# An antibody Fv against a loop and strand of a cyanobacterial phage protein

A tyrosine marks this site, set in a loop just after an aspartate, a glutamate and a leucine. The loop leads into a strand whose backbone is available for hydrogen bonding, and a second loop, carrying phenylalanine and proline, lies alongside. The target is a phage protein from Cyanophyceae, or possibly one domain of it.

Target sequence: MKVGDLVRLKQPFRPTITSPETFYFGKVAGIIATESDPEVLVYLCNSDGSEIYVDELGYQAIYSFRLDEVEC

Starting Fv: VH: DVQLVESGGGLVQPGGSRKLSCAASGFDLDDGGIHWVRQAPEKGLEWVAYIKLKNRAIYYADTVKGRFTISRDNPKNTLFLQMTSLRSEDTAMYYCARGLEDDERLIGAMAVWGAGTTVTVSS VL: DIQLTQSPASLAVSLGQRVTISCRASESVERDDIDYLQWYQQKPGQPPKLLIYAANNLQSGVPARFSGSGSGTDFSLNIHPVEEDDIAMYFCQQSVKYPFTFGGGTKLEIK

Co-folded model of the target and the binder:
Amino acid sequence: MKVGDLVRLKQPFRPTITSPETFYFGKVAGIIATESDPEVLVYLCNSDGSEIYVDELGYQAIYSFRLDEVEC
Amino acid sequence: DVQLVESGGGLVQPGGSRKLSCAASGFDLDDGGIHWVRQAPEKGLEWVAYIKLKNRAIYYADTVKGRFTISRDNPKNTLFLQMTSLRSEDTAMYYCARGLEDDERLIGAMAVWGAGTTVTVSS
Amino acid sequence: DIQLTQSPASLAVSLGQRVTISCRASESVERDDIDYLQWYQQKPGQPPKLLIYAANNLQSGVPARFSGSGSGTDFSLNIHPVEEDDIAMYFCQQSVKYPFTFGGGTKLEIK
Repeated sequence: MKVGDLVRLKQPFRPTITSPETFYFGKVAGIIATESDPEVLVYLCNSDGSEIYVDELGYQAIYSFRLDEVEC
Repeated sequence: DVQLVESGGGLVQPGGSRKLSCAASGFDLDDGGIHWVRQAPEKGLEWVAYIKLKNRAIYYADTVKGRFTISRDNPKNTLFLQMTSLRSEDTAMYYCARGLEDDERLIGAMAVWGAGTTVTVSS
Repeated sequence: DIQLTQSPASLAVSLGQRVTISCRASESVERDDIDYLQWYQQKPGQPPKLLIYAANNLQSGVPARFSGSGSGTDFSLNIHPVEEDDIAMYFCQQSVKYPFTFGGGTKLEIK
């Protein structure tokens, strides 16, 4: 797993309860594997990673998941 | 007592790296949000980055995006700011701060601040 | 980015006087009837302390002689009566739009 890889979220993720959008994939923005609770940082995206989620404030936020919450 | 304690500052050469810690006590890092804010000597305040703890979203100022990374260690009740590719312009006192938690709309109002840790980038 | 311009940059007043510090935003900081504008006090060697949130709400533990007013793009912090403990820098800050930004600060001194 490296930056730029497409990963699948093991559980569908809804970034806000006020939006109908649910995400199944993330594009890796960073990996923090040396912590006691390893993380993968992703942009939420569509199934081929071509469209990055933009939130209601116009920002492409990065989302933090545990390493065991994603799969390649 | 609700408290935030920064650590990990110091002297670093340009292009170097530094990892800052923000340890929380008196509350759990499981809801609300934490900001990183910096202040150069005798200068104003600059917002650096922010994490919404519950919905996992992380936001960065353009001046640090791609160079700085927020991470967390929930068992240690601690956030980190990993800084890379450091420049002289990054020299500042770094604070972590907790937003108001009663209303998500007010999370940008920074109610609890640590004492800060200084990063000096010099050759 | 939203720029916040504070005025004056510094002032010196006598104890007991009224002080008004201005903050002007380059674009509106209002969303859904909330003005996302905060005021902070910072004393030398200390972190900022939140005084006012959402333009006019006094933070818990802050003396009632501090008050905030204004809307949209024009805001004021008022201190009356000024006390010796009020010697500090004062900053406004917006949280309506990323990146969050601060004003340049106002230095208050007692003569």

The structures were computed, as was every verdict on binding; nothing was measured. Numbering runs sequentially along each chain. Antibody residues carry VH or VL, and all others are the target's, so the landmark Tyr59 is distinct from VH Tyr59. Each round was built on, and compared with, the best design so far, called the parent.

## CDR-H2 along the strand

In round 1, the VH Arg56 to Asn variant was predicted to bind the target worse. The arginine had lain against Phe13, Ser64 and Phe65 and formed a salt bridge with Glu69. Asparagine kept only the packing and backbone pairing with Ser64. A new salt bridge from VH Lys52 to Glu56 apparently did not offset the shorter reach and the loss of framework hydrogen bonds to Ser36 and Glu39.

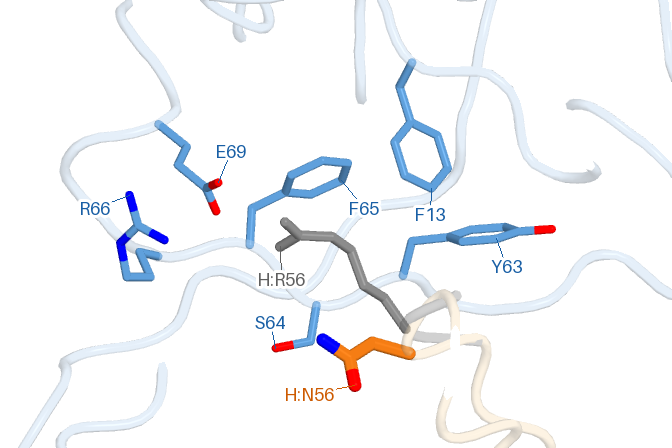
VH Arg56 to Asn near Phe13, Ser64 and Glu69, with the old side chain gray, the new one orange and target residues blue. Throughout, dashed lines are the polar contacts of just the one model drawn; a bond that most other predictions lack is treated as absent in the text.

Round 2 tried VH Tyr59 to Asn, which weakened the predicted interaction. The tyrosine had hydrogen-bonded to Asp55 while resting its ring on Tyr59 and Ala61. Asparagine is probably too short to do both, though the variant could not be placed reliably on the target.

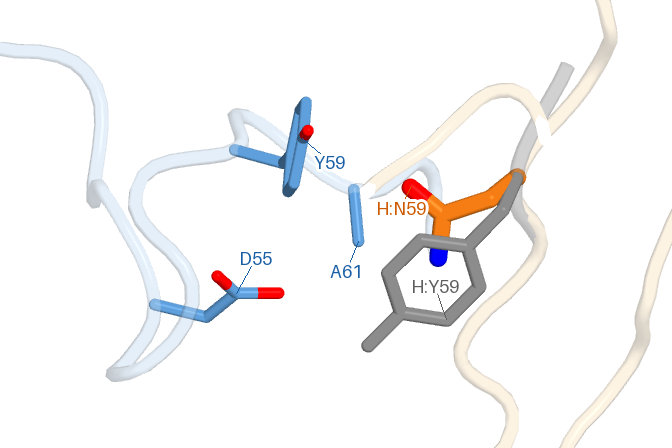
VH Tyr59 to Asn beside Asp55, Tyr59 and Ala61.

## CDR-L3 and the neighbouring CDR-H2 contacts

Round 3 combined VH Ile58 to Tyr with VL Tyr98 to Met, and the computed strength of binding grew. VH Tyr58 preserved the backbone pairing and packing with Ile62 and extended onto Ser64. VL Met98 covered Leu57 and Tyr59 as the tyrosine had, and added a backbone hydrogen bond to Leu57, perhaps because a flexible side chain let the loop settle closer. Framework contacts with Ile32 and Glu39 disappeared, as did a close approach of VH Asp73 to the like-charged Glu35. Neither replacement could claim the gain alone, and both entered the parent.

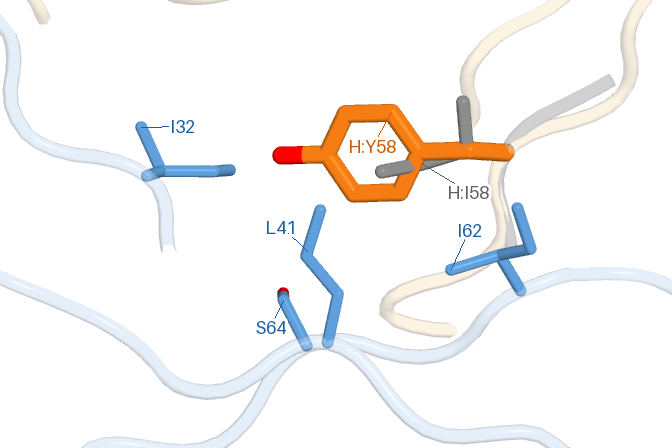
VH Ile58 to Tyr near Ile32, Leu41, Ile62 and Ser64.

When round 4 introduced VL Ser95 to Arg, the model gave tighter binding, and the arginine was carried forward. Both residues merely grazed Leu57, so direct contacts did not explain it. Elsewhere VH Tyr59 gained packing on Asp55, and VH Arg56 left Phe65. Positive charge might suit this acidic loop, but no salt bridge from VL Arg95 appeared.

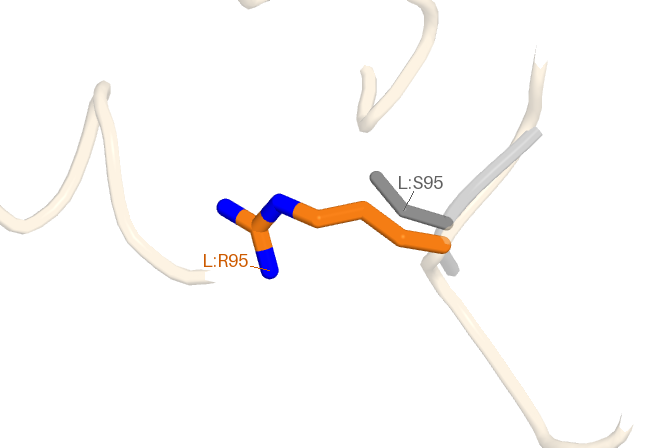
VL Ser95 to Arg, with no target residue close enough to draw.

With VH Tyr58 to Leu and VL Arg95 to Ser in round 5, the interface was predicted to bind far worse. Leucine still paired with and lay against Ile62, and serine still brushed Leu57, so the contacts offered little explanation. Undoing round 4 presumably contributed, which left the leucine's share uncertain.

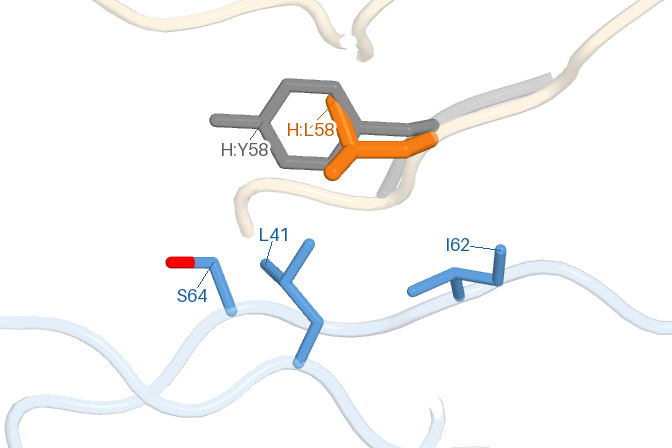
VH Tyr58 to Leu near Leu41, Ile62 and Ser64.

## The acidic loop and its approaches

The VH Tyr59 to Trp variant of round 6 was expected to bind far worse. Tryptophan retained a hydrogen bond to Asp55 and contact with Tyr59 and Ala61, but no longer packed against Asp55 or Leu57. VH Arg56 gained Phe13 and Phe65, and VH Asp62 made a backbone hydrogen bond to Tyr59. Even so, the larger ring seemed a poor fit: an aromatic hydrogen-bond donor was not sufficient.

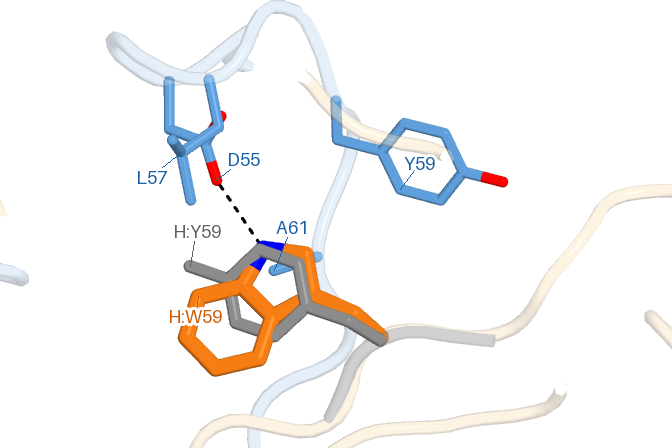
VH Tyr59 to Trp among Asp55, Leu57, Tyr59 and Ala61.

In round 7, VH Tyr59 to Ser greatly weakened the modelled interaction, and no trustworthy complex emerged. Serine has a hydroxyl, but presumably could neither carry it out to Asp55 nor cover the surface the ring had covered.

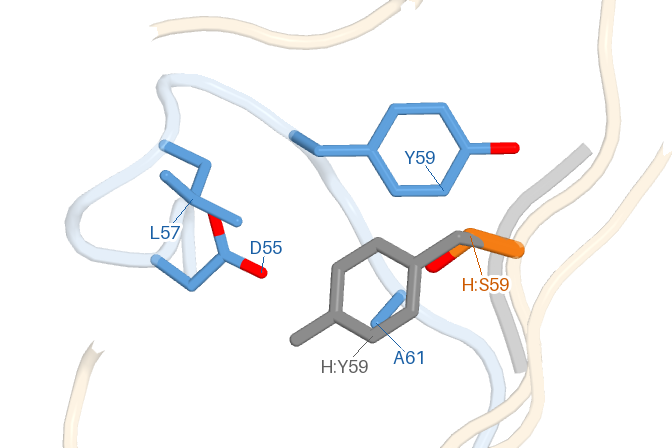
VH Tyr59 to Ser with Asp55, Leu57, Tyr59 and Ala61.

Round 8 brought together VH Lys52 to Arg, VH Arg56 to Asn and VH Leu106 to Glu, and predicted binding strengthened. VH Arg52 maintained the salt bridge to Glu56. VH Asn56 held on to Ser64 but gave up Glu69, much as in round 1. VH residue 106 had no persistent contact before or after, although nearby VH Glu104 now rested on Thr18. All three passed into the parent, showing that a replacement unfavorable alone can belong to a favorable combination.

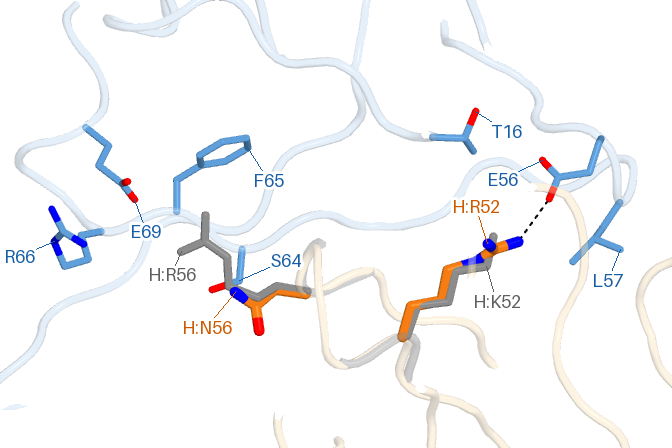
VH Arg56 to Asn and VH Lys52 to Arg near Glu56, Ser64 and Glu69.

Introducing VH Tyr59 to Ile in round 9 gave much looser predicted binding, with no dependable placement on the target. Isoleucine is hydrophobic, but it lacks both a flat face for Tyr59 and Ala61 and a donor for Asp55, which may account for the drop.

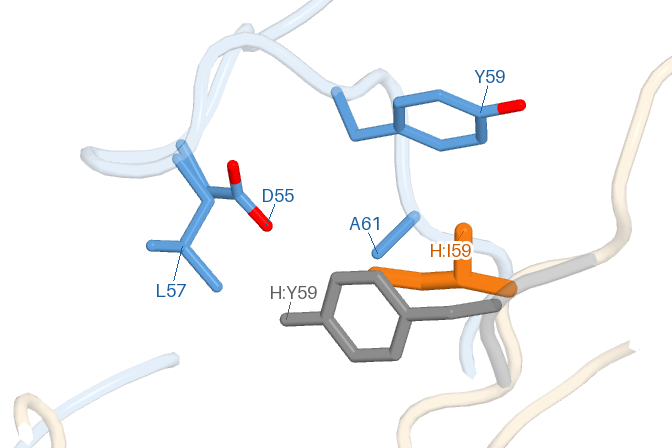
VH Tyr59 to Ile facing Asp55, Leu57, Tyr59 and Ala61.

## The Phe13 loop and the strand beside it

For VH Asn55 to Gly, VL Arg31 to Pro and VL Lys97 to Leu in round 10, the modelled interface bound worse. VH Asn55 had packed against Phe13 and hydrogen-bonded to the Pro15 backbone, whereas glycine only skimmed Phe13 and Tyr63. VL Pro31 lost the arginine's faint contact with Glu56 and Leu57, while VL Leu97 sat more firmly on Leu57. VH Glu104 left Thr18, and VH Glu106 came near Glu56. The lost asparagine contacts and the crowded negative charges were both plausible costs.

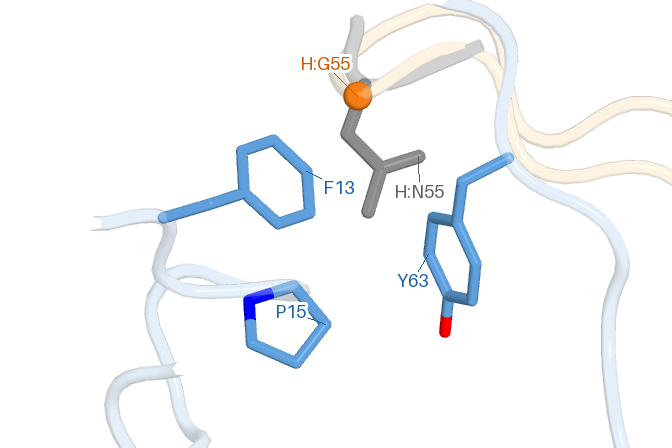
VH Asn55 to Gly beside Phe13, Pro15 and Tyr63.

The VH Asn56 to Arg variant of round 11 was predicted to bind about as well as the parent, which stayed in place. Arginine recovered the Glu69 salt bridge and its extra hydrogen bond to the Ser64 backbone. It also approached the positive Arg66, and VH Glu104 lost Thr18, so gains and costs may have cancelled. Set beside round 1, this suggested that the arginine's value depended on its surroundings.

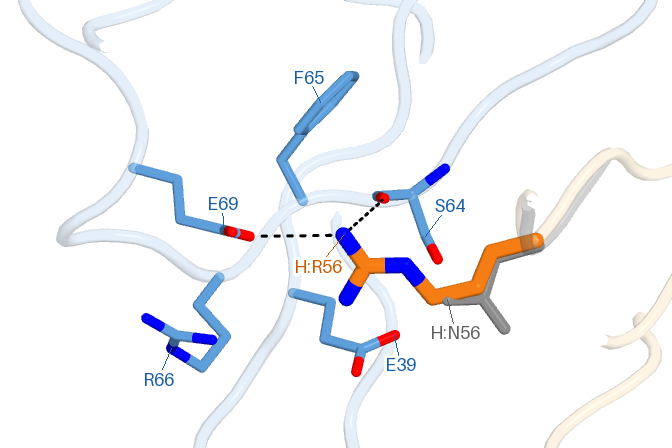
VH Asn56 to Arg near Ser64, Arg66 and Glu69.

Round 12 tested VH Ala57 to Leu, which sharply weakened the computed interaction and left the binding position uncertain. The alanine's methyl had sat against Tyr63, between residues whose backbones paired with Ser64 and Ile62. A larger side chain there would probably push the two backbones apart.

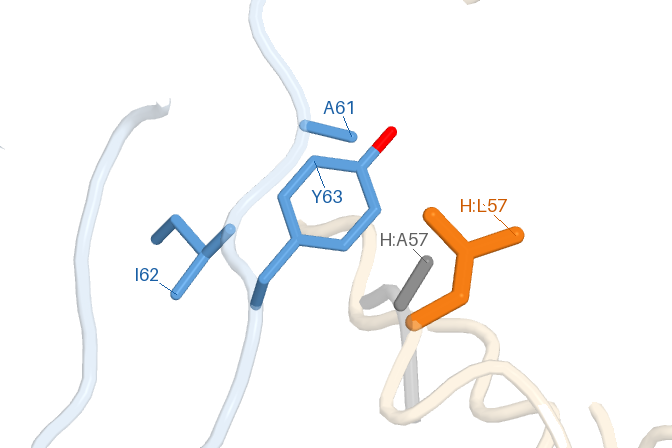
VH Ala57 to Leu next to Ala61, Ile62 and Tyr63.

## Around Leu57, Tyr59 and Tyr63

With VH Tyr59 to Met, VH Glu106 to Gln and VL Arg95 to Lys in round 13, the predicted strength of binding shrank greatly. Methionine still lay on Tyr59 and Ala61 but made no hydrogen bond to Asp55. The other two positions had only glancing contacts, with Glu56 and Leu57 respectively, and VH Glu104 lost Thr18. The earlier single replacements made VH Met59 the likeliest cause, though it was not isolated.

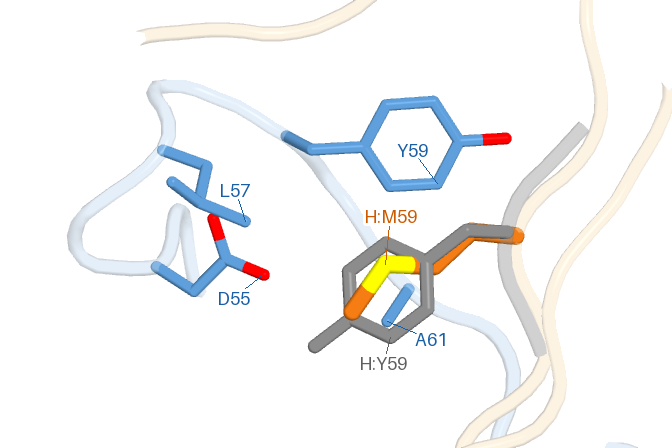
VH Tyr59 to Met alongside Asp55, Leu57, Tyr59 and Ala61.

Round 14 introduced VH Asn55 to Ser and VL Met98 to Phe, and the model showed much looser binding. The shorter serine lost the hydrogen bond to Pro15 and scarcely reached Phe13. Phenylalanine reproduced the methionine's contacts with Leu57 and Tyr59, backbone bond included. The VH Arg52 salt bridge and the VH Glu104 contact with Thr18 also vanished, hinting at a wider disturbance.

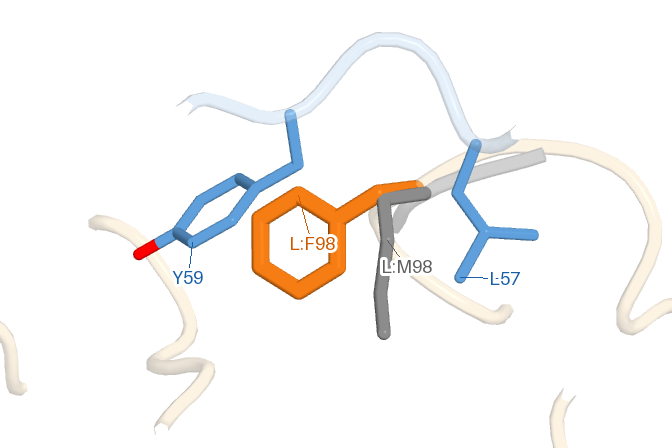
VL Met98 to Phe against Leu57 and Tyr59.

For VH Ala57 to Met in round 15, the interface was computed to bind far worse, and no convincing complex formed. Methionine is unbranched and more pliable than leucine, yet it fared similarly. The space against Tyr63 seemed too small for either.

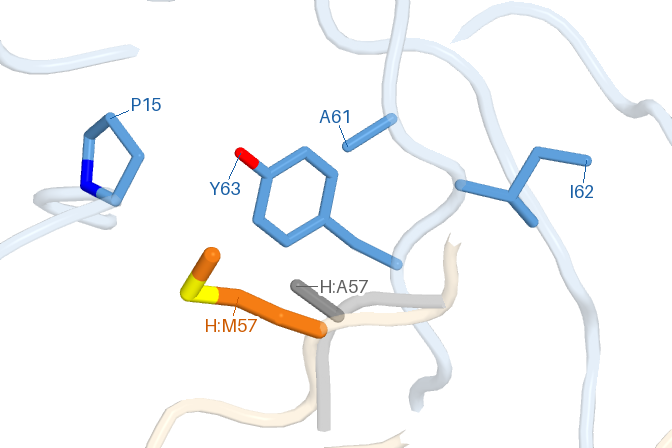
VH Ala57 to Met near Pro15, Ala61, Ile62 and Tyr63.

In round 16, the variant with VH Asn55 to Arg, VH Asp103 to Pro and VL Phe100 to Leu was expected to bind about as well, and the parent was retained. Arginine packed on Phe13 and Pro15 without the asparagine's hydrogen bond. VH Pro103 gained a light touch on Ile17, while VL Leu100 lost the phenylalanine's contact with Leu57. Packing may substitute for that hydrogen bond, although opposing effects could have been hidden in the combination.

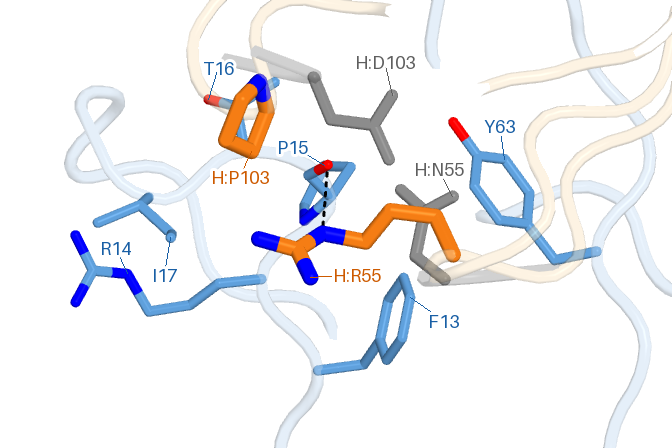
VH Asn55 to Arg and VH Asp103 to Pro near Phe13, Pro15, Ile17 and Tyr63.

Round 17 joined VH Asn56 to Tyr, VH Tyr59 to Phe and VH Glu104 to Leu, which greatly weakened the predicted interaction. VH Tyr56 kept the backbone bond to Ser64 but not the packing. VH Phe59 kept its ring contacts but had no hydroxyl for Asp55, and VH Leu104 lost Ile17 and Thr18. VH Arg52 traded Glu56 for the Pro15 backbone, and VH Arg72 gained a salt bridge to Glu39. With so many changes, the cost of the missing hydroxyl could not be separated out.

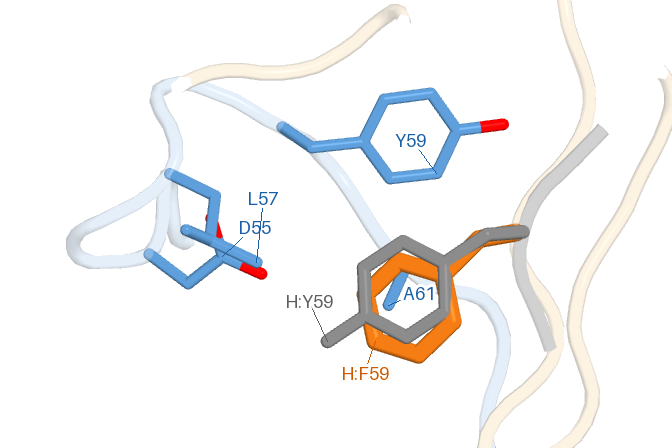
VH Tyr59 to Phe with Asp55, Leu57, Tyr59 and Ala61.

With VL Met98 to Phe alone in round 18, predicted binding strength fell. The ring stayed on Tyr59 but lost both the packing and the backbone bond with Leu57, while VH Glu104 gained contacts with Thr16 and Ile17. A rigid ring may fit this loop less readily than methionine, although those Leu57 contacts had survived in round 14.

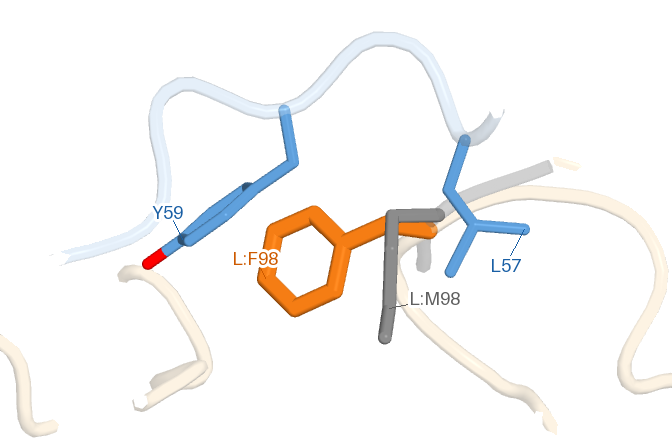
VL Met98 to Phe beside Leu57 and Tyr59.

## The whole interface

The best design was the parent established in round 8, predicted to bind far better than the start, with a confidently modelled interface. It carried VH Arg52, VH Asn56, VH Tyr58, VH Glu106, VL Arg95 and VL Met98.

Final Fv: VH: DVQLVESGGGLVQPGGSRKLSCAASGFDLDDGGIHWVRQAPEKGLEWVAYIRLKNNAYYYADTVKGRFTISRDNPKNTLFLQMTSLRSEDTAMYYCARGLEDDEREIGAMAVWGAGTTVTVSS VL: DIQLTQSPASLAVSLGQRVTISCRASESVERDDIDYLQWYQQKPGQPPKLLIYAANNLQSGVPARFSGSGSGTDFSLNIHPVEEDDIAMYFCQQRVKMPFTFGGGTKLEIK

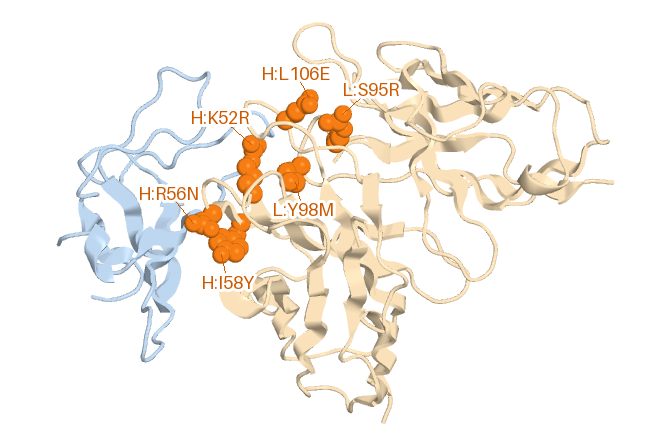
The final complex, with the target pale blue, the Fv pale orange and side chains that differ from the start as orange spheres.

The predictions favored a binder whose CDR-H2 pairs with the target strand, through the backbones of VH Asn56 and VH Tyr58 at Ser64 and Ile62. Between them, VH Ala57 should stay small against Tyr63. VH position 56 accepted asparagine or arginine in the final background. The clearest preference was for VH Tyr59, whose ring covers Tyr59 and Ala61 while its hydroxyl can reach Asp55; every variant that replaced it fared worse.

Around that core, the models favored a positive side chain at VH 52 for Glu56, and enough side chain at VH 55 to reach Phe13 and Pro15, though both were varied only in combinations. Leu57 suited hydrophobic partners, namely the flexible VL Met98 together with VL Phe100 and VH Ile107, while VH Glu104 lay against Ile17 and Thr18. Arginine was preferred to serine at VL 95 for reasons the contacts did not reveal. On these predictions, the things to avoid are bulk at VH 57, any departure from tyrosine at VH 59, phenylalanine at VL 98 and, less certainly, very small residues at VH 55.